# Tuning an antibody Fv against a YCII-related protein

The target is a YCII-related domain-containing protein from Bacillales: MEQLEFLAIGKAKRENWLATMTPEEKAIMGKHLEYVRQMYAEGKVVLSGPCLDGAYGIIIYKAESAEDAQKFFENDPAVQTGVMDVELHPFKVGVMEGR

The starting Fv, with VH and VL each numbered sequentially, is: VH: EVQLVQSGAEVKKPGESLKISCKGSGYDSHIFNIGWVRQMPGKGLEWMGMIIVLDSDTRYSPSFQGQVTISADKSITTAYLQWSSLKASDTAMYYCARVVLPAESGFEFPWGQGTLVTVSS VL: DIVMTQTPLSSPVTLGQPASISCRSSQSLVQPVGNNYLSWLQQRPGQPPRLLIYKASNRASGVPDRFSGSGAGTDFTLKISRVEAEDVGVYYCMQLLNRPGTFGGGTKVEIK

Modelled complex:
Amino acid sequence: MEQLEFLAIGKAKRENWLATMTPEEKAIMGKHLEYVRQMYAEGKVVLSGPCLDGAYGIIIYKAESAEDAQKFFENDPAVQTGVMDVELHPFKVGVMEGR
Amino acid sequence: EVQLVQSGAEVKKPGESLKISCKGSGYDSHIFNIGWVRQMPGKGLEWMGMIIVLDSDTRYSPSFQGQVTISADKSITTAYLQWSSLKASDTAMYYCARVVLPAESGFEFPWGQGTLVTVSS
Amino acid sequence: DIVMTQTPLSSPVTLGQPASISCRSSQSLVQPVGNNYLSWLQQRPGQPPRLLIYKASNRASGVPDRFSGSGAGTDFTLKISRVEAEDVGVYYCMQLLNRPGTFGGGTKVEIK
Repeated sequence: MEQLEFLAIGKAKRENWLATMTPEEKAIMGKHLEYVRQMYAEGKVVLSGPCLDGAYGIIIYKAESAEDAQKFFENDPAVQTGVMDVELHPFKVGVMEGR
Repeated sequence: EVQLVQSGAEVKKPGESLKISCKGSGYDSHIFNIGWVRQMPGKGLEWMGMIIVLDSDTRYSPSFQGQVTISADKSITTAYLQWSSLKASDTAMYYCARVVLPAESGFEFPWGQGTLVTVSS
Repeated sequence: DIVMTQTPLSSPVTLGQPASISCRSSQSLVQPVGNNYLSWLQQRPGQPPRLLIYKASNRASGVPDRFSGSGAGTDFTLKISRVEAEDVGVYYCMQLLNRPGTFGGGTKVEIK
């Protein structure tokens, strides 16, 4: 109740992206994963993961406000570099194992 | 500490080509994304286009599509704006500015100092 | 394209008095998470533009608190509570919701 939830989506910009990532793109995704891991350690991420076919990945953020979620989203290296096409939406977890 | 430095003023004749530059410093080369803005003498600002340097994803406003070319060299953190054939109506101040992604954020910081282009016979 | 309409075109103001600038967009600038993607820029004479306000109401770093932004959807306002000599210049609203973005026509603030 005190925390709101938000869905961030990162979509591949080209066909076969996972299989064809350049060294630069791989480096950016490494920084992205480090950012997500840090945010999770700070209690700001419910879950995150990629589609294994490379179509897109998601992060479910927890934040006290839309403004905070927007900051979390905008600070992600994957968002800042434009390596993916990205979206942020208000969200509500309906069902989750262990909840 | 993040700065954009543009190339110097240009005086050209109609029909000549021109390429002006915008060099970033203090940037991570992976997030060097640049937009170009025109300001005609005594007029307001016009968004010309932008480039995401990582993959050269370039987008133009409709009135500038096909009129100019926006490009970049990420190895030297430099963006370019170029004309194949200048017209007198291209006389203006040209600014580069940092593009904050996602592009819908509306965040602009920093701006280059401007490059004055004068096209006259 | 999203059309941005600013009023007034010119705002002569006595030092220490307030100024108010209006911006209207042809389409809503609201995002799914409720933010309004409108920025205000200041261009002092002979200088490049600089960011004053982002997301309708947030002051950029180093911007004095006499500047405030408000509004939502299609109607936005920039207020200067007490105009100082350094505030002379042209003010622009701007959106980047549709890429590439658009600017308003500008409002000249000058001391009378």

Every structure and change in binding described here is a computed prediction, not a measurement.

## VH CDR2 and the other contact loops

Carrying VH L54V, the Fv is predicted to bind more strongly than the starting design. The CDR2 leucine rests against target I28 and V83, and valine keeps both while adding target E24. Elsewhere, VH I52 meets target G82, VH P102 meets target E74, and VH R59 forms a salt bridge with target D85. The shorter hydrophobic side chain may let the loop settle closer. This mutant becomes the incumbent, the best design so far and the base for further mutations.

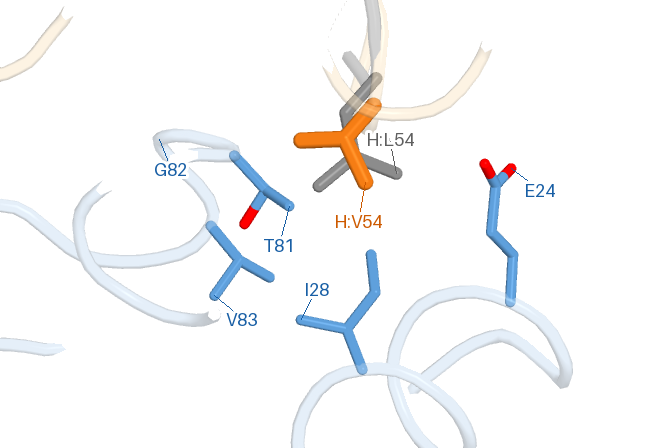
VH L54V beside target E24, I28, T81, G82 and V83, with the old side chain gray, the new one orange and the target blue. Each close-up shows one of several predicted models, with close polar atoms joined by dashes; the discussion ignores those that don't recur across predictions.

VH L101Y plus VL P32L vs. the incumbent: weaker predicted binding. VH residue 101 leaves target Q80 for F73, E74, V79 and V86, while VL residue 32 spreads from target H89 onto F6, L88 and P90. VL Y37 gains a hydrogen bond to target E74, but VL N35 loses its bond to target Q70, VL V33 leaves target H89, and VH P102 leaves target E74. The larger side chains may be displacing their neighbors.

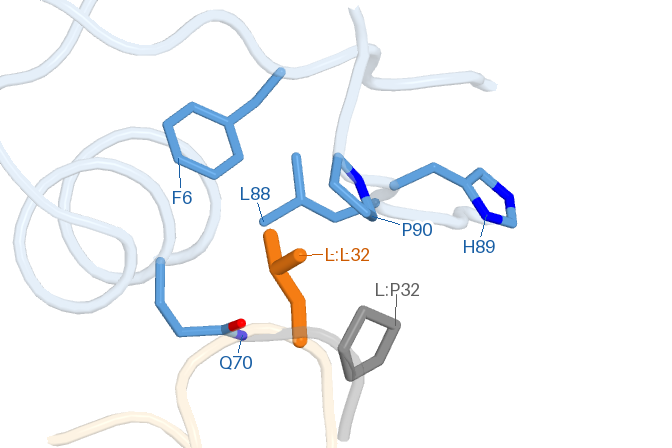
VL P32L near target F6, L88, H89 and P90, with the old binder overlaid on the new pose.

Should VH N33L, VH V54E and VL K55S be made, recognition is expected to deteriorate sharply. No reliable complex emerges, so only the old contacts offer clues. Glutamate would put a charge against hydrophobic target I28 and V83, near acidic E24, and serine cannot keep the lysine's salt bridge to target E74. VH N33 only grazes target Q80 and T81 in the incumbent.

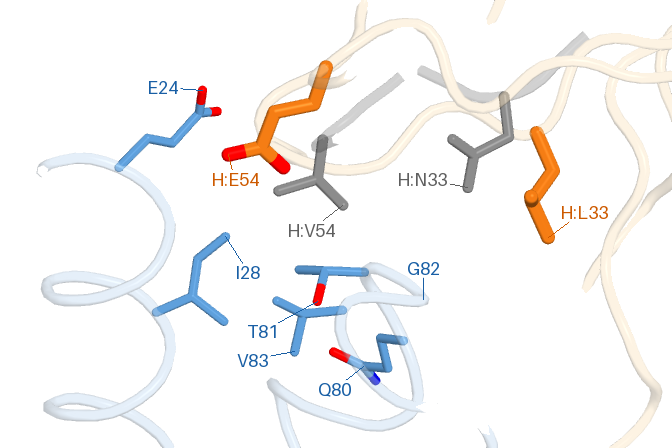
VH V54E and N33L overlaid on the earlier pose, near target E24, I28, Q80, T81 and V83.

With VH V54N alone, the Fv is predicted to be a far weaker binder, and its placement becomes uncertain. Asparagine is close to valine in size, so polarity is the likely problem: target I28 and V83 offer an amide no side-chain hydrogen bonds to replace those it makes with water.

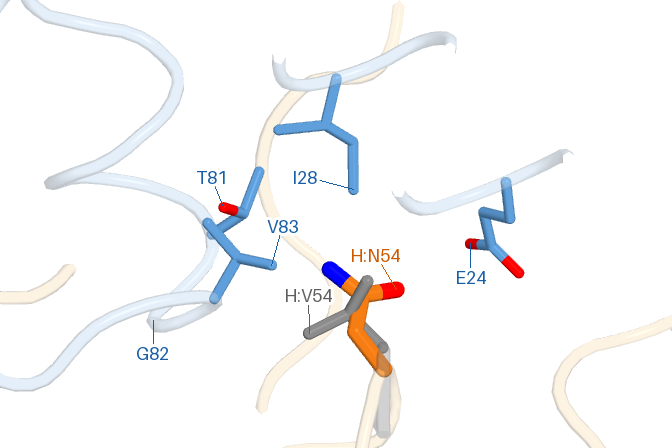
VH V54N beside target E24, I28 and V83.

## The CDR1 loops and their neighbors

VH P102T with VL P32T and V33P vs. the incumbent: much weaker in the prediction, with no dependable docking. In the incumbent, VH P102 lies against target F73, E74 and V79, while the VL pair covers target L88, H89 and P90. Removing two prolines and introducing another could reshape both loops, though the effects cannot be separated.

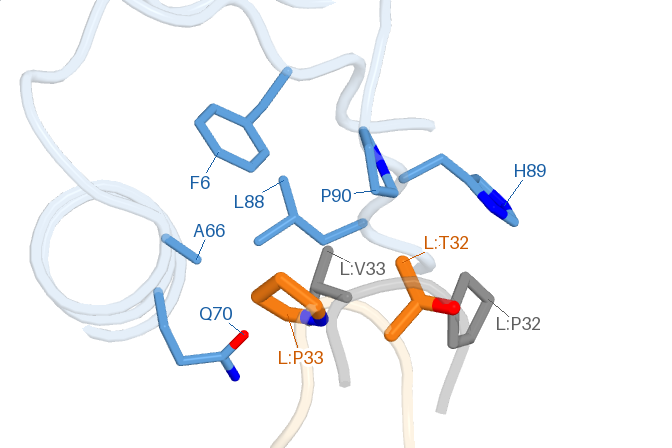
VL V33P and P32T near target F6, L88, H89 and P90.

Should VH H30I be made, predicted recognition continues about unaltered. Histidine leans on target E24 and hydrogen-bonds to it, whereas isoleucine only brushes target I28, K31 and T81. That bond apparently adds little, perhaps because water competes for it. The incumbent stays.

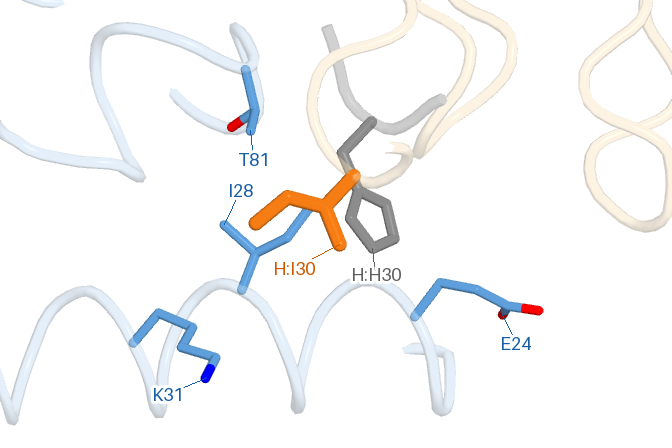
VH H30I among target E24, I28, K31 and T81.

Carrying VH V54L and VL Y37F, the Fv is expected to bind more weakly. The restored leucine keeps target I28 and V83 but loses E24, consistent with the earlier preference for valine. VL residue 37 hardly reaches target Q70 as either tyrosine or phenylalanine, so the contacts reveal no cost for removing its hydroxyl.

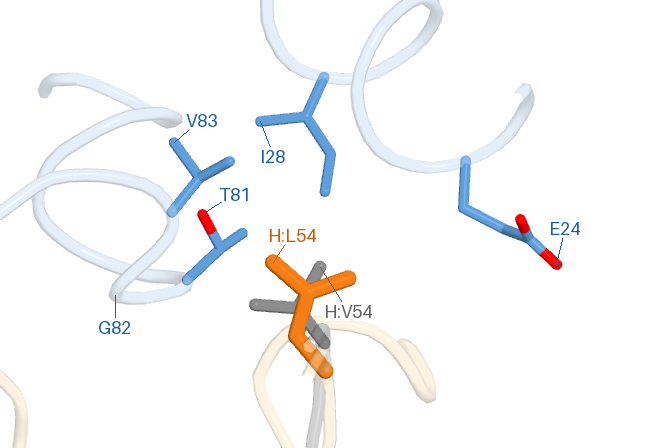
VH V54L beside target E24, I28 and V83.

VH L101Q plus VL V33W vs. the incumbent: far weaker computed binding, with no trustworthy model of the complex. Glutamine replaces the leucine lying on target Q80 with something polar, and tryptophan may be too bulky for valine's place against target L88, H89 and P90. Either could be responsible.

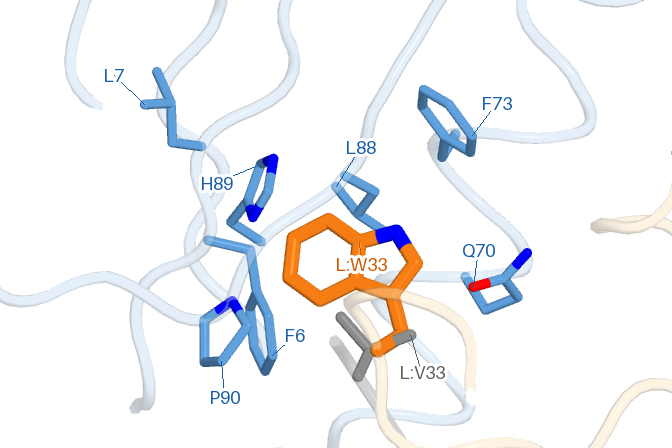
VL V33W overlaid on the earlier pose, near target F6, F73, L88, H89 and P90.

Should VH H30N, VH I52L and VL N35Y be made, recognition is predicted to improve. VH residue 30 moves from target E24 to I28, and VH residue 52 stays on target G82. VL Y35 trades a hydrogen bond to target Q70 for packing along A66, E67 and Q70, plus a bond to the E67 backbone. VH N33 also bonds to the target Q80 backbone and VH V54 adds target E25 and T81, although the VH R59 salt bridge goes. Broader packing may explain the gain, but no single mutation can claim it. All three enter the incumbent.

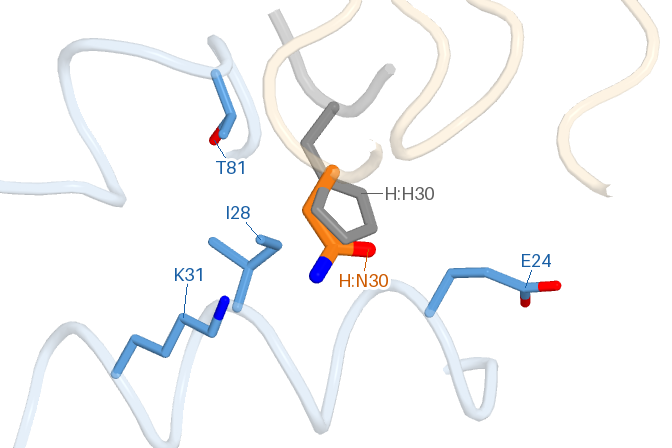
VH H30N among target E24, I28, K31 and T81.

With VH I31S and N33T, the Fv is modelled as a much weaker binder with no clear bound position. Serine lacks the hydrophobic bulk that isoleucine sets against target Q80 and T81, and threonine may not reach the Q80 backbone as asparagine does.

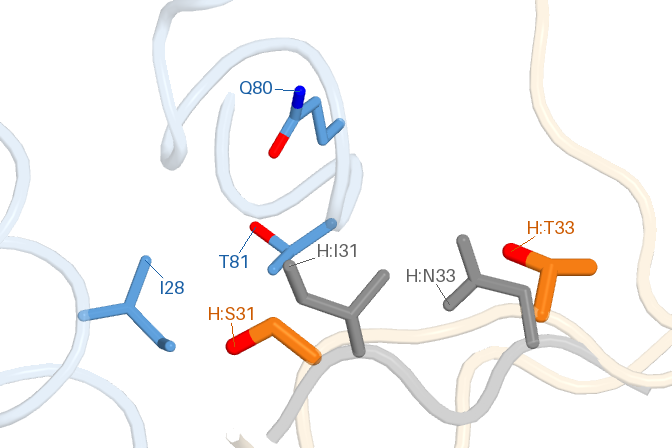
VH I31S and N33T overlaid on the earlier pose, near target I28, Q80 and T81.

## Along the target from A66 to T81

VH S105Y plus VL K55Y vs. the incumbent: far weaker by prediction, with the binding geometry unresolved. Both original residues meet target E74, the serine through close contact and the lysine through a salt bridge. The tyrosines remove that charge pairing and probably crowd the site.

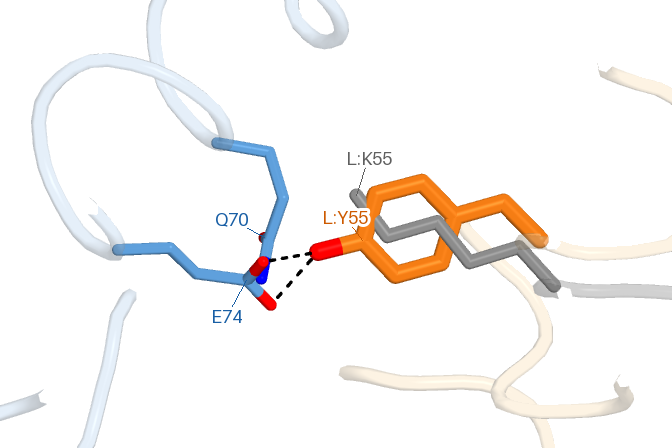
VL K55Y beside target Q70 and E74.

Should VL Y35W be made, recognition is expected to deteriorate. Tryptophan still lies on target E67 and Q70, but loses A66 and the hydrogen bond to the E67 backbone. VL Y37 also loses a bond to target E74. The larger ring apparently cannot reproduce tyrosine's fit along this helix.

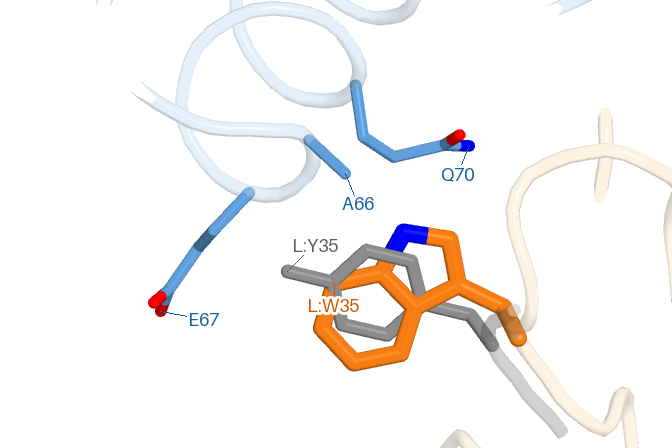
VL Y35W against target A66, E67 and Q70.

Carrying VH I31L and R59S, the Fv is predicted to bind far more weakly. Leucine still touches target Q80 and T81, and neither residue at VH 59 makes a lasting contact, so local contacts do not explain the drop. The losses lie elsewhere: the VH D28 salt bridge to target K31, the VH N33 bond to the target Q80 backbone, and VH L52's contact with target G82. Altered branching at VH 31 might shift the loop, though the arginine could matter indirectly.

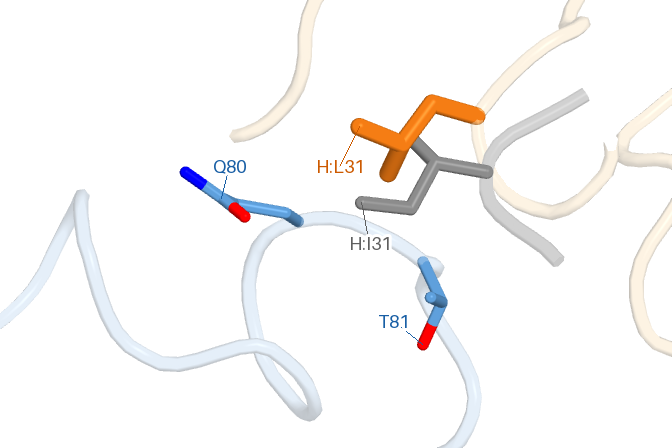
VH I31L against target Q80 and T81.

VL Y35N plus N58Y vs. the incumbent: stronger predicted binding. Back as asparagine, VL residue 35 keeps only target Q70. VL residue 58 in CDR2, previously without a stable partner, now lies against target E67 and hydrogen-bonds to it. VL V33 gains target Q70 and loses P90, while VH I31 loses target T81 and VH D28 its salt bridge. A tyrosine may engage this helix better from CDR2, although neither mutation is tested alone. Both are carried forward.

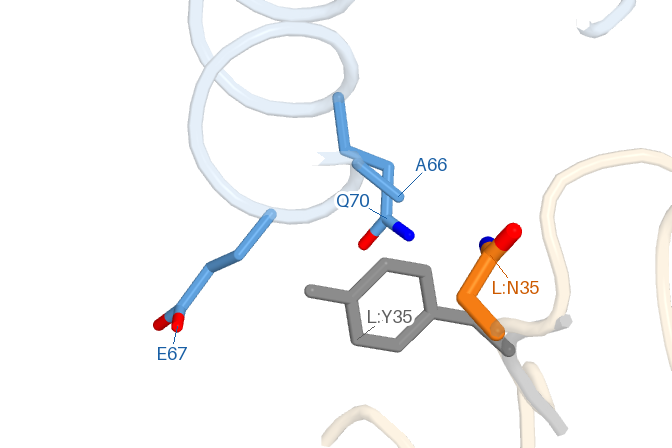
VL Y35N beside target A66, E67 and Q70.

Should VH P102H, VH S105I and VL K55Y be made, computed recognition deteriorates severely, leaving no convincing complex. All three original residues contact target E74, with the proline also on target V79 and the lysine bonded to target Q70. Lost charge pairing and added bulk are again plausible causes.

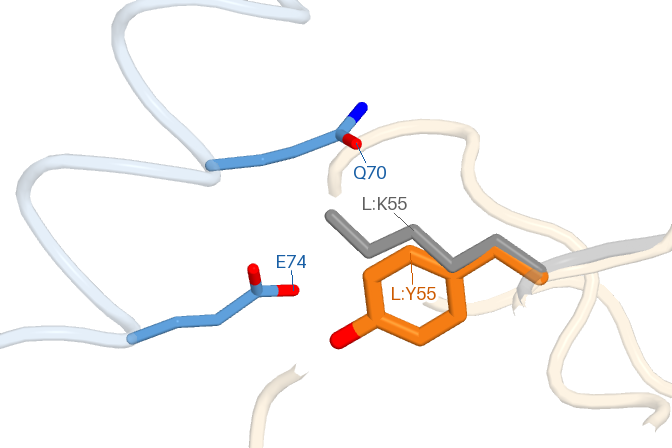
VL K55Y overlaid on the earlier pose, beside target Q70 and E74.

Carrying VL V33L and N35T, the Fv is expected to be a stronger binder than the incumbent. Leucine keeps target F6, L88 and H89, gives up Q70, and adds A66, A69 and P90. Threonine stays against target Q70 and now hydrogen-bonds to it, as does VL Y37, while VL Y58 loses its packing on target E67. The pair seems to divide the surface well, with leucine on the largely hydrophobic patch and threonine on the polar glutamine. Both are kept.

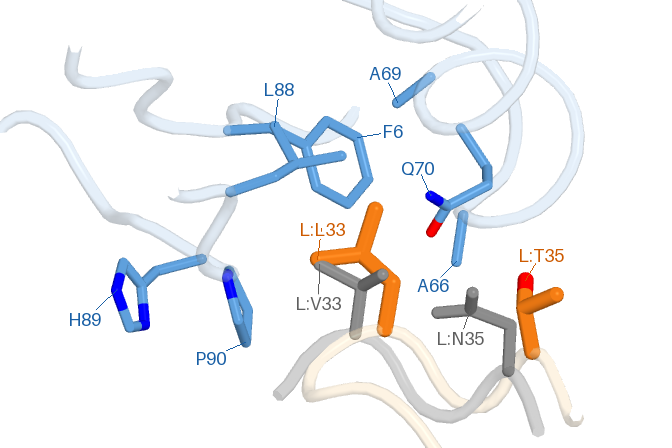
VL V33L and N35T among target F6, A66, A69, Q70, L88, H89 and P90.

## The whole interface

The best design combines VH H30N, I52L and L54V with VL V33L, N35T and N58Y, and is predicted to bind far better than the starting Fv.

Its sequence is: VH: EVQLVQSGAEVKKPGESLKISCKGSGYDSNIFNIGWVRQMPGKGLEWMGMILVVDSDTRYSPSFQGQVTISADKSITTAYLQWSSLKASDTAMYYCARVVLPAESGFEFPWGQGTLVTVSS VL: DIVMTQTPLSSPVTLGQPASISCRSSQSLVQPLGTNYLSWLQQRPGQPPRLLIYKASYRASGVPDRFSGSGAGTDFTLKISRVEAEDVGVYYCMQLLNRPGTFGGGTKVEIK

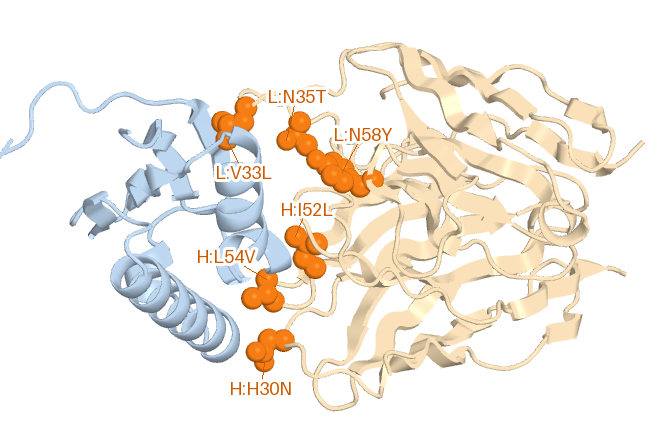
The final complex, with the target pale blue, the binder pale orange and side chains that differ from the start as orange spheres.

On the VH side, the predictions favor a compact hydrophobic residue at 54 against target I28 and V83: valine beats leucine, and asparagine is far worse. Around target Q80, they favor keeping VH I31 and L101 for packing and VH N33 for its bond to the backbone, with VH P102 on target V79, though that evidence comes from combined mutations. VH D55 and D57 pair with target K13 but are never varied.

On the VL side, they favor a medium aliphatic residue at 33 for the patch around target F6 and L88, a small hydrogen-bonding residue at 35 for target Q70, and tyrosine at 58 for target E67. Target E74 appears best served by a positive charge at VL 55, a hydrogen bond from VL Y37 and a small residue at VH 105.

The predictions argue against polar residues at VH 54 and tryptophan at VL 35. With less certainty about individual causes, they also disfavor tryptophan at VL 33, adding or removing prolines in the contact loops, and crowding target E74 or removing its salt bridge.